Fitting a helical minibinder to a DUF1795 protein

A surface built mostly from beta strands poses an awkward chemical problem when greasy side chains lie among charged ones. A binder has to cover the greasy patches while giving each charge it buries a partner to replace the lost water. Such was the site on this target, a DUF1795 domain-containing protein from Nocardioides.

Target sequence: MTTAALVGCGGAEGPSGSPRSSTPPSAQASADASPTAASRVVEVNGAQLRVPADWSVGGGGTQRATISVPEDESGTSYGTGVFNADITLASDTEELAMGRANVAGGDAKRLPDVEFGGQSFFHLRELHGGIDSLDTYGTVINGSEVTVAWGFNAELATREQIDGWINQVMPTFKFEG

Starting minibinder, 70 residues: NYEIIIDLLYYLRNNDDDDELIEFFIELIEALLEEASRYPGDPESEYQAIQLKYLKELFIKYYMRRRFRR

This is the structural model for those sequences.
């Protein structure tokens, strides 16, 4: 079964936040054309992400929003994303990526660029002794820098879970200006 | 200006303050960035903007670590 063999199928569903599905609930993972009743749009300065309804969204400013993965039964918080759109000083995505990697220093690893919503994003990952996992995605669009920085507790969540949570949100990216 | 913000970040780490205070400081940095943008081409203003974006990133990372470690 070709499609079912792709652990990252559908653009890399993580292990649990959204079930990997070649089952009846459609092989299609996410918010393609129409929003489902179980999700909502989060917008910062014309950049949009669609967030599952059971996730928490805070920070009501026009430039920044906080997106949090649902707590477990014990009230444990696994991770949070900070969705940010600012006027940029970088000329393009590559310059922004190099600047962010320089600020992060030796703790950062640049991973291959990823496309979300037709837009190329740089991807930086910082692993702090197996305790914290930070994944920063960023792009430059029309004089704006759009970033989503995801921080997770790597003692509590596996890489597969983390990737799964990120992949429920990032592929829904859309920039309307 | 950024030296003052570094001192505030150090203060926050030592005082275990709530998320609302950290968000206030991020908003303050954002306001300072907006002010620096009023002087395009001025080397001092551009230098300040670079430092302020660096500080904003540090505050955001600190904010995220506090939230997911609770």

The structures and outcomes described here were computed rather than measured, so they are plausible but untested predictions.

The binder's third helix made most of the starting contacts, running from the target's Leu89 past Val82 to Phe152, while its second helix met the target's Gln63 and Arg64. A script chose the edits and made each mutant from the best design so far, the incumbent.

The first mutant combined Y63F and F68I in the third helix. Tyr63 had grazed the target's Thr66, while Phe68 had rested on Gly79, Asp132, Gly151, Phe152 and Asn153. The pair was predicted to bind worse, and the starting design stayed. The model could not place this mutant with confidence, so no new contacts could be read. Losing a hydroxyl and a broad ring together may have loosened this end of the helix, but neither edit could be singled out.

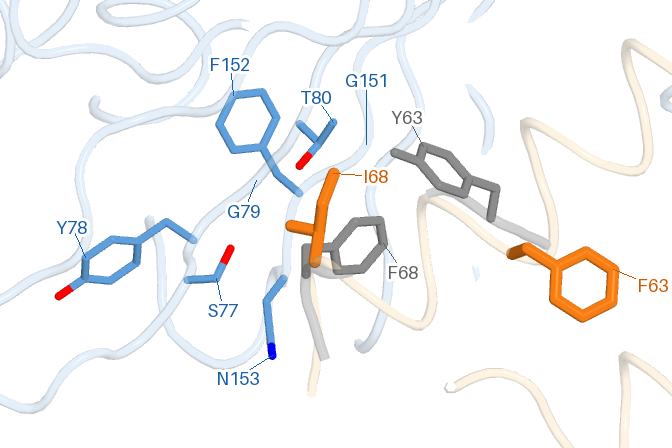
F68I and Y63F laid onto the earlier design's pose, with old side chains in gray, new ones in orange, and target residues including Gly79, Thr80 and Phe152 in blue. Dashes in these pictures mark polar contacts in a single prediction; the discussion ignores those that don't recur across predictions.

A49I enlarged a third-helix alanine that had only brushed the target's Leu89. The modelled interaction got much stronger, and this mutant became the incumbent. Ile49 settled against both Ile87 and Leu89 of the target, probably burying greasy surface that a methyl group could not reach. Elsewhere, the binder's Lys53 gained a salt bridge to the target's Asp86 and its Phe68 a backbone hydrogen bond to Asn153, while its Arg65 let go of the target's His128.

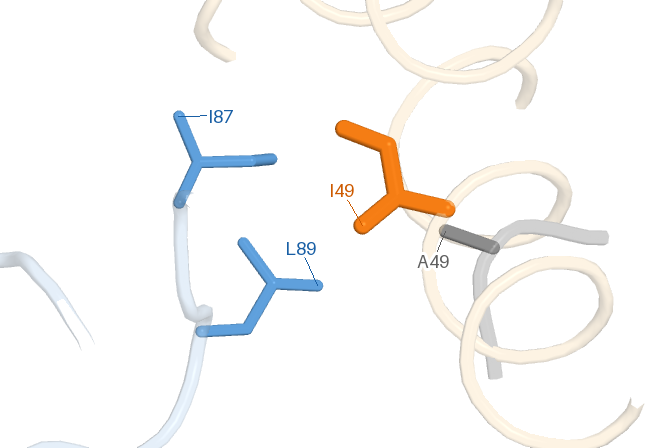
A49I beside the target's Ile87 and Leu89.

In the second helix, E27Q neutralized a glutamate that lay at the fringe of the target's Gly60 and Arg64 in the incumbent. Predicted binding was about the same, and the edit was not kept. Gln27 made equally faint contact, while the binder's Glu23 picked up a salt bridge to Arg64, perhaps making up for the missing charge.

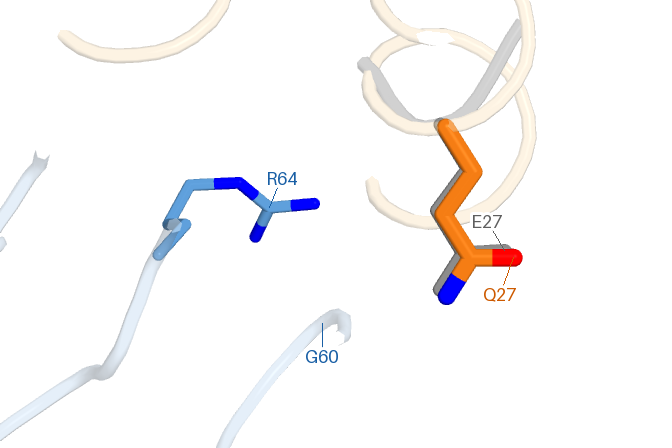
E27Q with the target's Gly60 and Arg64.

K53R and F68L came together in the third helix. Lys53 had formed salt bridges with the target's Asp86 and Glu145 and a hydrogen bond to the backbone of Ile87, and Phe68 had covered the patch around the target's Phe152. By the model, this mutant was about as likely to bind as the incumbent, which stayed. Arg53 kept both bridges but lost the hydrogen bond and sat near the target's like-charged Arg100. Leu68 covered less, yet still held Gly151, Phe152 and the backbone bond to Asn153. Apparently enough of the original chemistry survived.

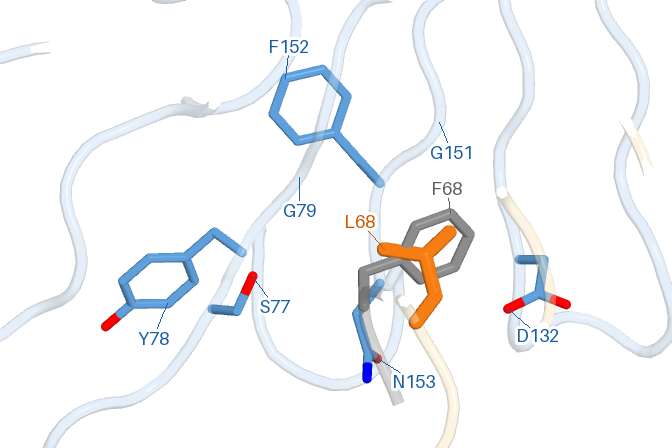
F68L among target residues including Gly79, Gly151, Phe152 and Asn153.

Y11S removed a ring from the first helix, where Tyr11 had made no lasting contact with the target. The edit was predicted to be harmless, but brought no gain and was left behind. Ser11 stayed clear of the target too, which probably explained the indifference.

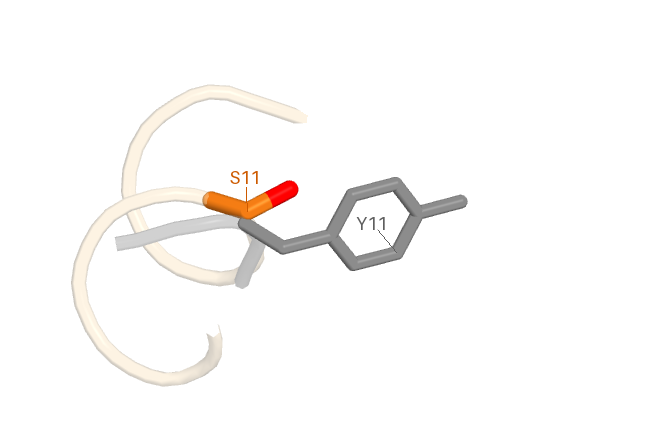
Y11S, with no target residue near enough to be drawn.

The next mutant paired E30Q in the second helix with L58T in the third. Glu30 had leaned on the target's Gln63 and formed a salt bridge with Arg64, whereas Leu58 had no regular target partner. The model judged it far less likely to bind, and it was discarded. No reliable bound arrangement emerged. An amide cannot replace a carboxylate in a salt bridge, but threonine, a poorer helix former than leucine, could also have unsettled the binder itself.

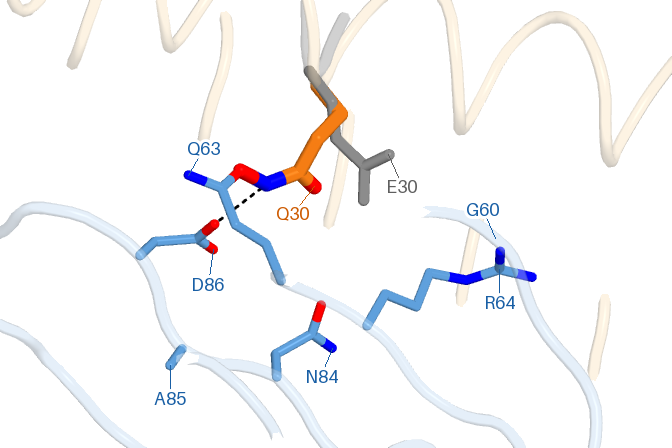
E30Q near target residues including Gln63, Arg64 and Asp86.

E30Q was then combined with R70K, changing the same partner of the target's Gln63 and Arg64 along with the binder's terminal arginine, which had skimmed the target's Gly75. Predicted binding was far worse, and the incumbent stayed. Again the binder's placement was uncertain. Since R70K preserved the charge of a peripheral residue, suspicion fell on the shared E30Q, although that edit was never tested alone.

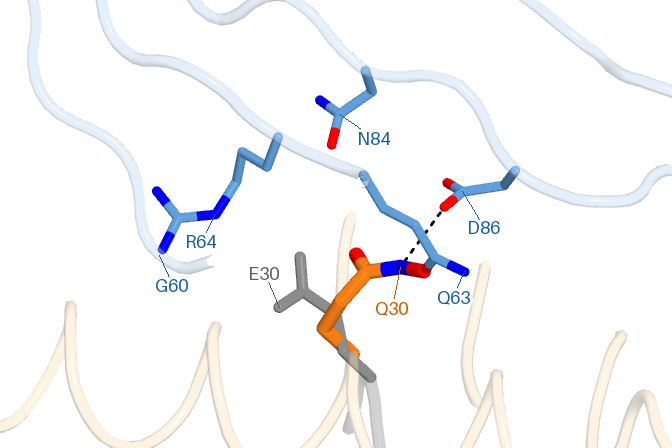
E30Q with the target's Gly60, Gln63, Arg64, Asn84 and Asp86.

E30D shortened the acid facing the target's Arg64, and K56M accompanied it in the third helix. Lys56 had made a hydrogen bond to the target's Asn84 and a salt bridge to Asp86, while lying close to the positive Arg64. The modelled interaction became much weaker, and neither edit was kept. There was no trustworthy complex to inspect. Aspartate may have been too short for the bridge, methionine could not pair with Asp86, and either change might have accounted for the result.

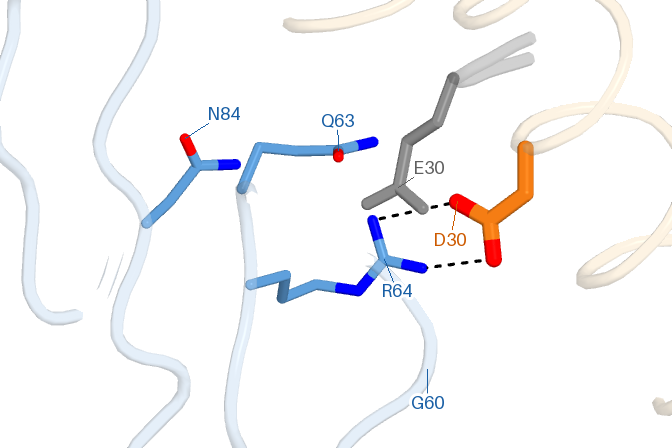
E30D near the target's Gly60, Gln63, Arg64 and Asn84.

R70Q took the charge off the terminal side chain, whose only contact had been a glancing one with the target's Gly75. Predicted binding hardly moved, so the incumbent remained. Gln70 had no persistent contact. The position seemed to matter little, which strengthened the case against E30Q in the earlier pairing.

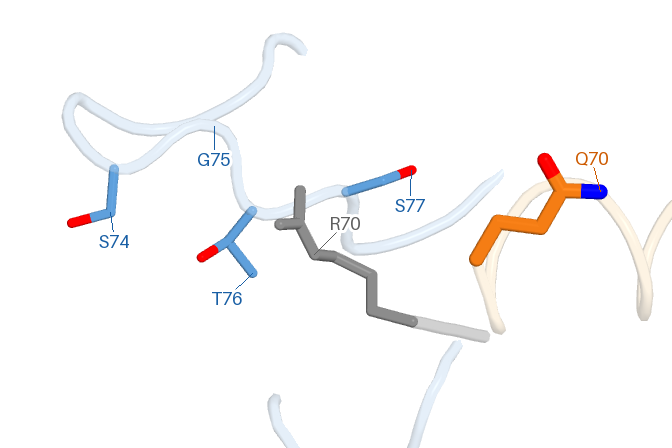
R70Q beside the target's Ser74, Gly75, Thr76 and Ser77.

E23K reversed a charge on the second helix, where Glu23 had just reached the target's Arg64. This edit was predicted to be harmful and was dropped. Lys23 touched Arg64 just as lightly, so contacts alone did not explain the loss. Charges act over a distance, however, and a lysine may have turned attraction toward that arginine into repulsion.

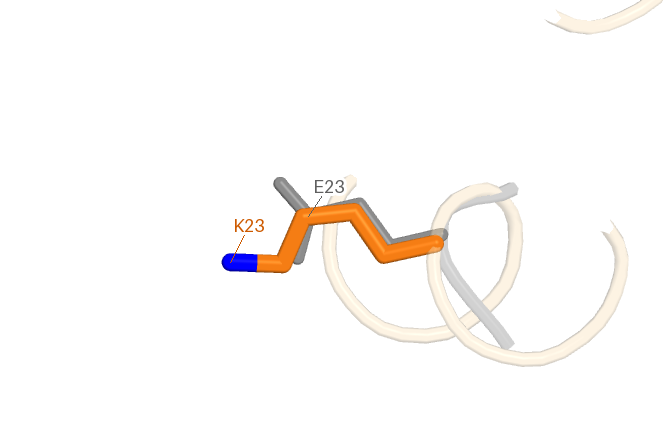
E23K, with no target residue within drawing range.

R65K exchanged one positive side chain for another in the third helix, where Arg65 had lain against the target's Asp132 in a salt bridge. The modelled interaction was essentially unchanged, and arginine was retained. Lys65 reproduced both the packing and the bridge, suggesting that either base could serve.

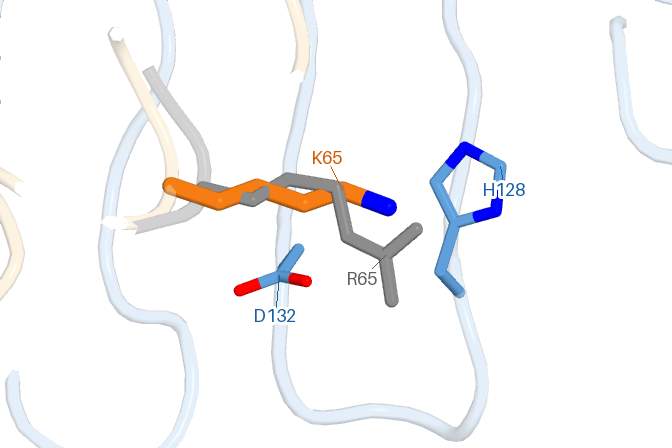
R65K with the target's His128 and Asp132.

L33I and M64L altered two hydrophobic residues. Leu33, in the second helix, had not consistently touched the target, while Met64, in the third, had sat on the target's Val82, Leu134 and Ala149. The mutant was predicted to bind better and became the incumbent. Ile33 made light contact with the target's Ile87, and Leu64 kept the methionine's partners while adding Thr80 and Gly151. The binder's Lys56, Tyr63 and Arg65 also gained contacts with the target's Gln63, Val82 and His128, respectively. A branched, less flexible leucine may have seated the helix more snugly, though the two edits were not separated.

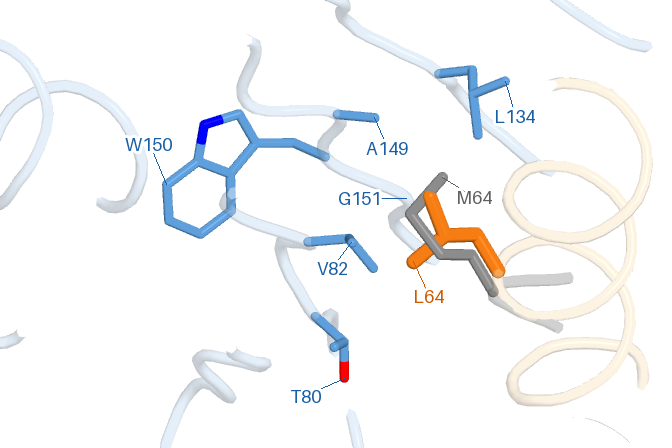
M64L among target residues including Thr80, Val82, Leu134 and Ala149.

F68S put a small polar residue in place of the ring, which by then lay against the target's Tyr78, Gly79, Gly151 and Asn153. By the model, binding was about as likely as before, and the edit was not adopted. Ser68 formed a hydrogen bond with the target's Asp132, touched Phe152 and Asn153, and made a backbone hydrogen bond to the latter. These polar contacts may have offset the lost ring.

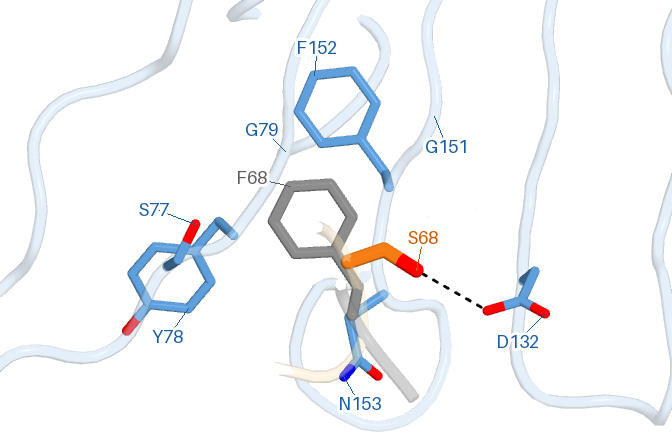
F68S near target residues including Asp132, Phe152 and Asn153.

Y63W and F68I were tried together next. Tyr63 had rested on the target's Val82, and Phe68 on Tyr78, Gly79, Gly151 and Asn153. The modelled interaction got stronger, and both edits entered the incumbent. Trp63 spread across the target's Thr66, Thr80 and Val82, while Ile68 met Asp132, Gly151, Phe152 and Asn153, with a backbone hydrogen bond to Asn153. The binder's Leu64 gave up the target's Leu134 and Gly151. The broad indole plausibly suited this stretch of short side chains. F68I had also appeared in the first mutant, with the opposite outcome, but both its companion and the background differed, so the credit belonged to the pair.

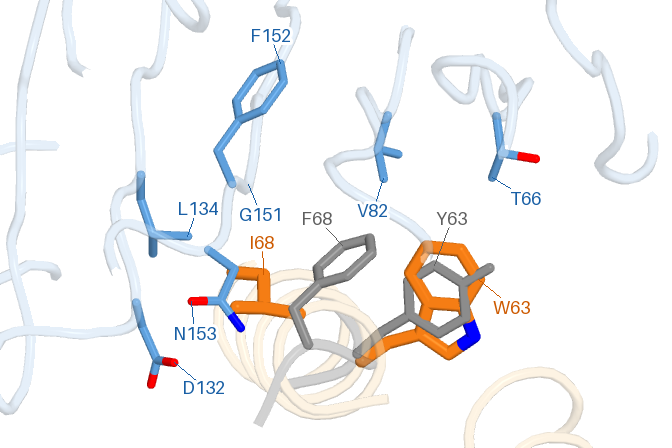
Y63W and F68I with target residues including Thr66, Val82, Asp132 and Phe152.

Another third-helix mutant carried E46T and K56P. Glu46 had lain against the target's Leu89, and Lys56 had made hydrogen bonds to Gln63 and Asn84 and a salt bridge to Asp86. It was predicted to bind far worse and was set aside. The model found no dependable way to seat it. Proline lacks both lysine's charge and the backbone NH that a helix needs, making it the likelier cause, though E46T may have contributed.

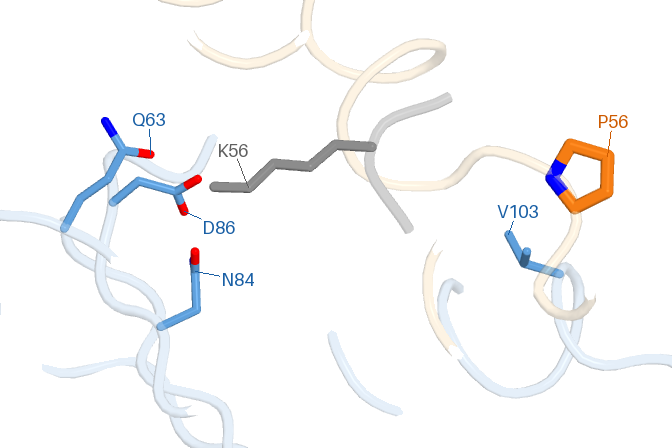
K56P laid onto the earlier design's pose, near the target's Gln63, Asn84, Asp86 and Val103.

E27D shortened a second-helix glutamate that had been in faint contact with the target's Arg64. It was predicted to be neither helpful nor harmful, and was not kept. Asp27 did form a salt bridge with Arg64, but that arginine already had the binder's Glu30 as a partner, and a second bridge may have added little.

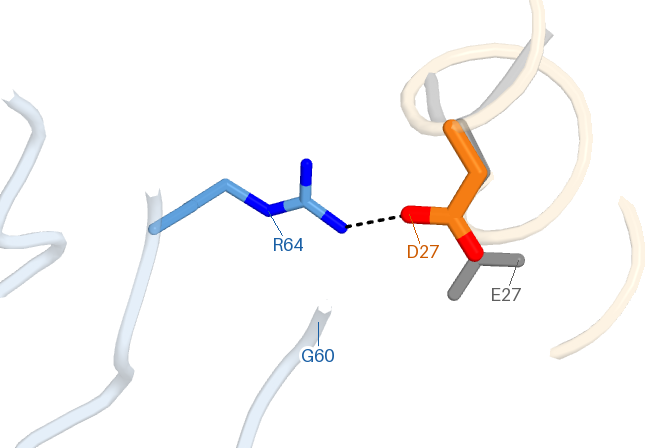
E27D beside the target's Gly60 and Arg64.

The best design overall carried L33I, A49I, Y63W, M64L and F68I. It was predicted to bind far better than the start, with a confidently modelled interface.

Final sequence: NYEIIIDLLYYLRNNDDDDELIEFFIELIEALIEEASRYPGDPESEYQIIQLKYLKELFIKYWLRRRIRR

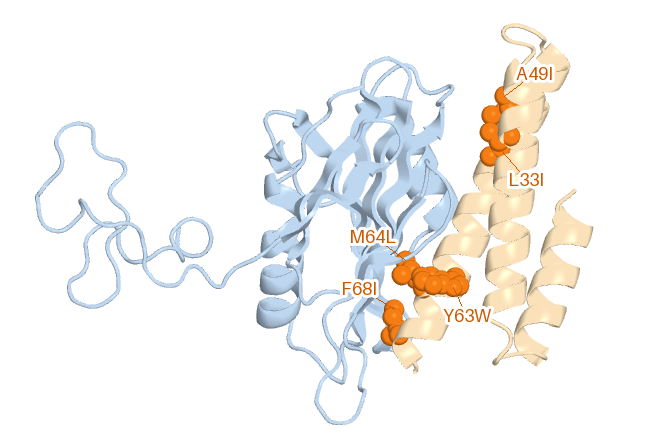
The whole final complex, with the target in pale blue, the binder in pale orange and the side chains that differ from the start as orange spheres.

The predictions favored a helix with hydrophobic side chains fitted to the target's uncharged patches. The clearest case was isoleucine at binder position 49, against the target's Ile87 and Leu89. Further along, the binder's Ile60, Trp63 and Leu64 covered the area around the target's Val82, although the latter two each arrived with another edit. Binder position 68 accepted varied side chains, and positions 11, 27 and 70 were indifferent to the edits tried.

Around that packing, the model favored complementary charges: glutamate at binder position 30 for the target's Arg64, lysine at 56 for Asn84 and Asp86, and lysine or arginine at 53 for Asp86 and Glu145 and at 65 for Asp132. The binder's Glu57, Lys61 and Arg69 paired with the target's Arg100, Glu126 and Asp132, respectively, but were never varied. The predictions argued against a positive charge at binder position 23 and, on the evidence of paired edits, against neutralizing or shortening Glu30 or replacing Lys56 with methionine or a helix-breaking proline.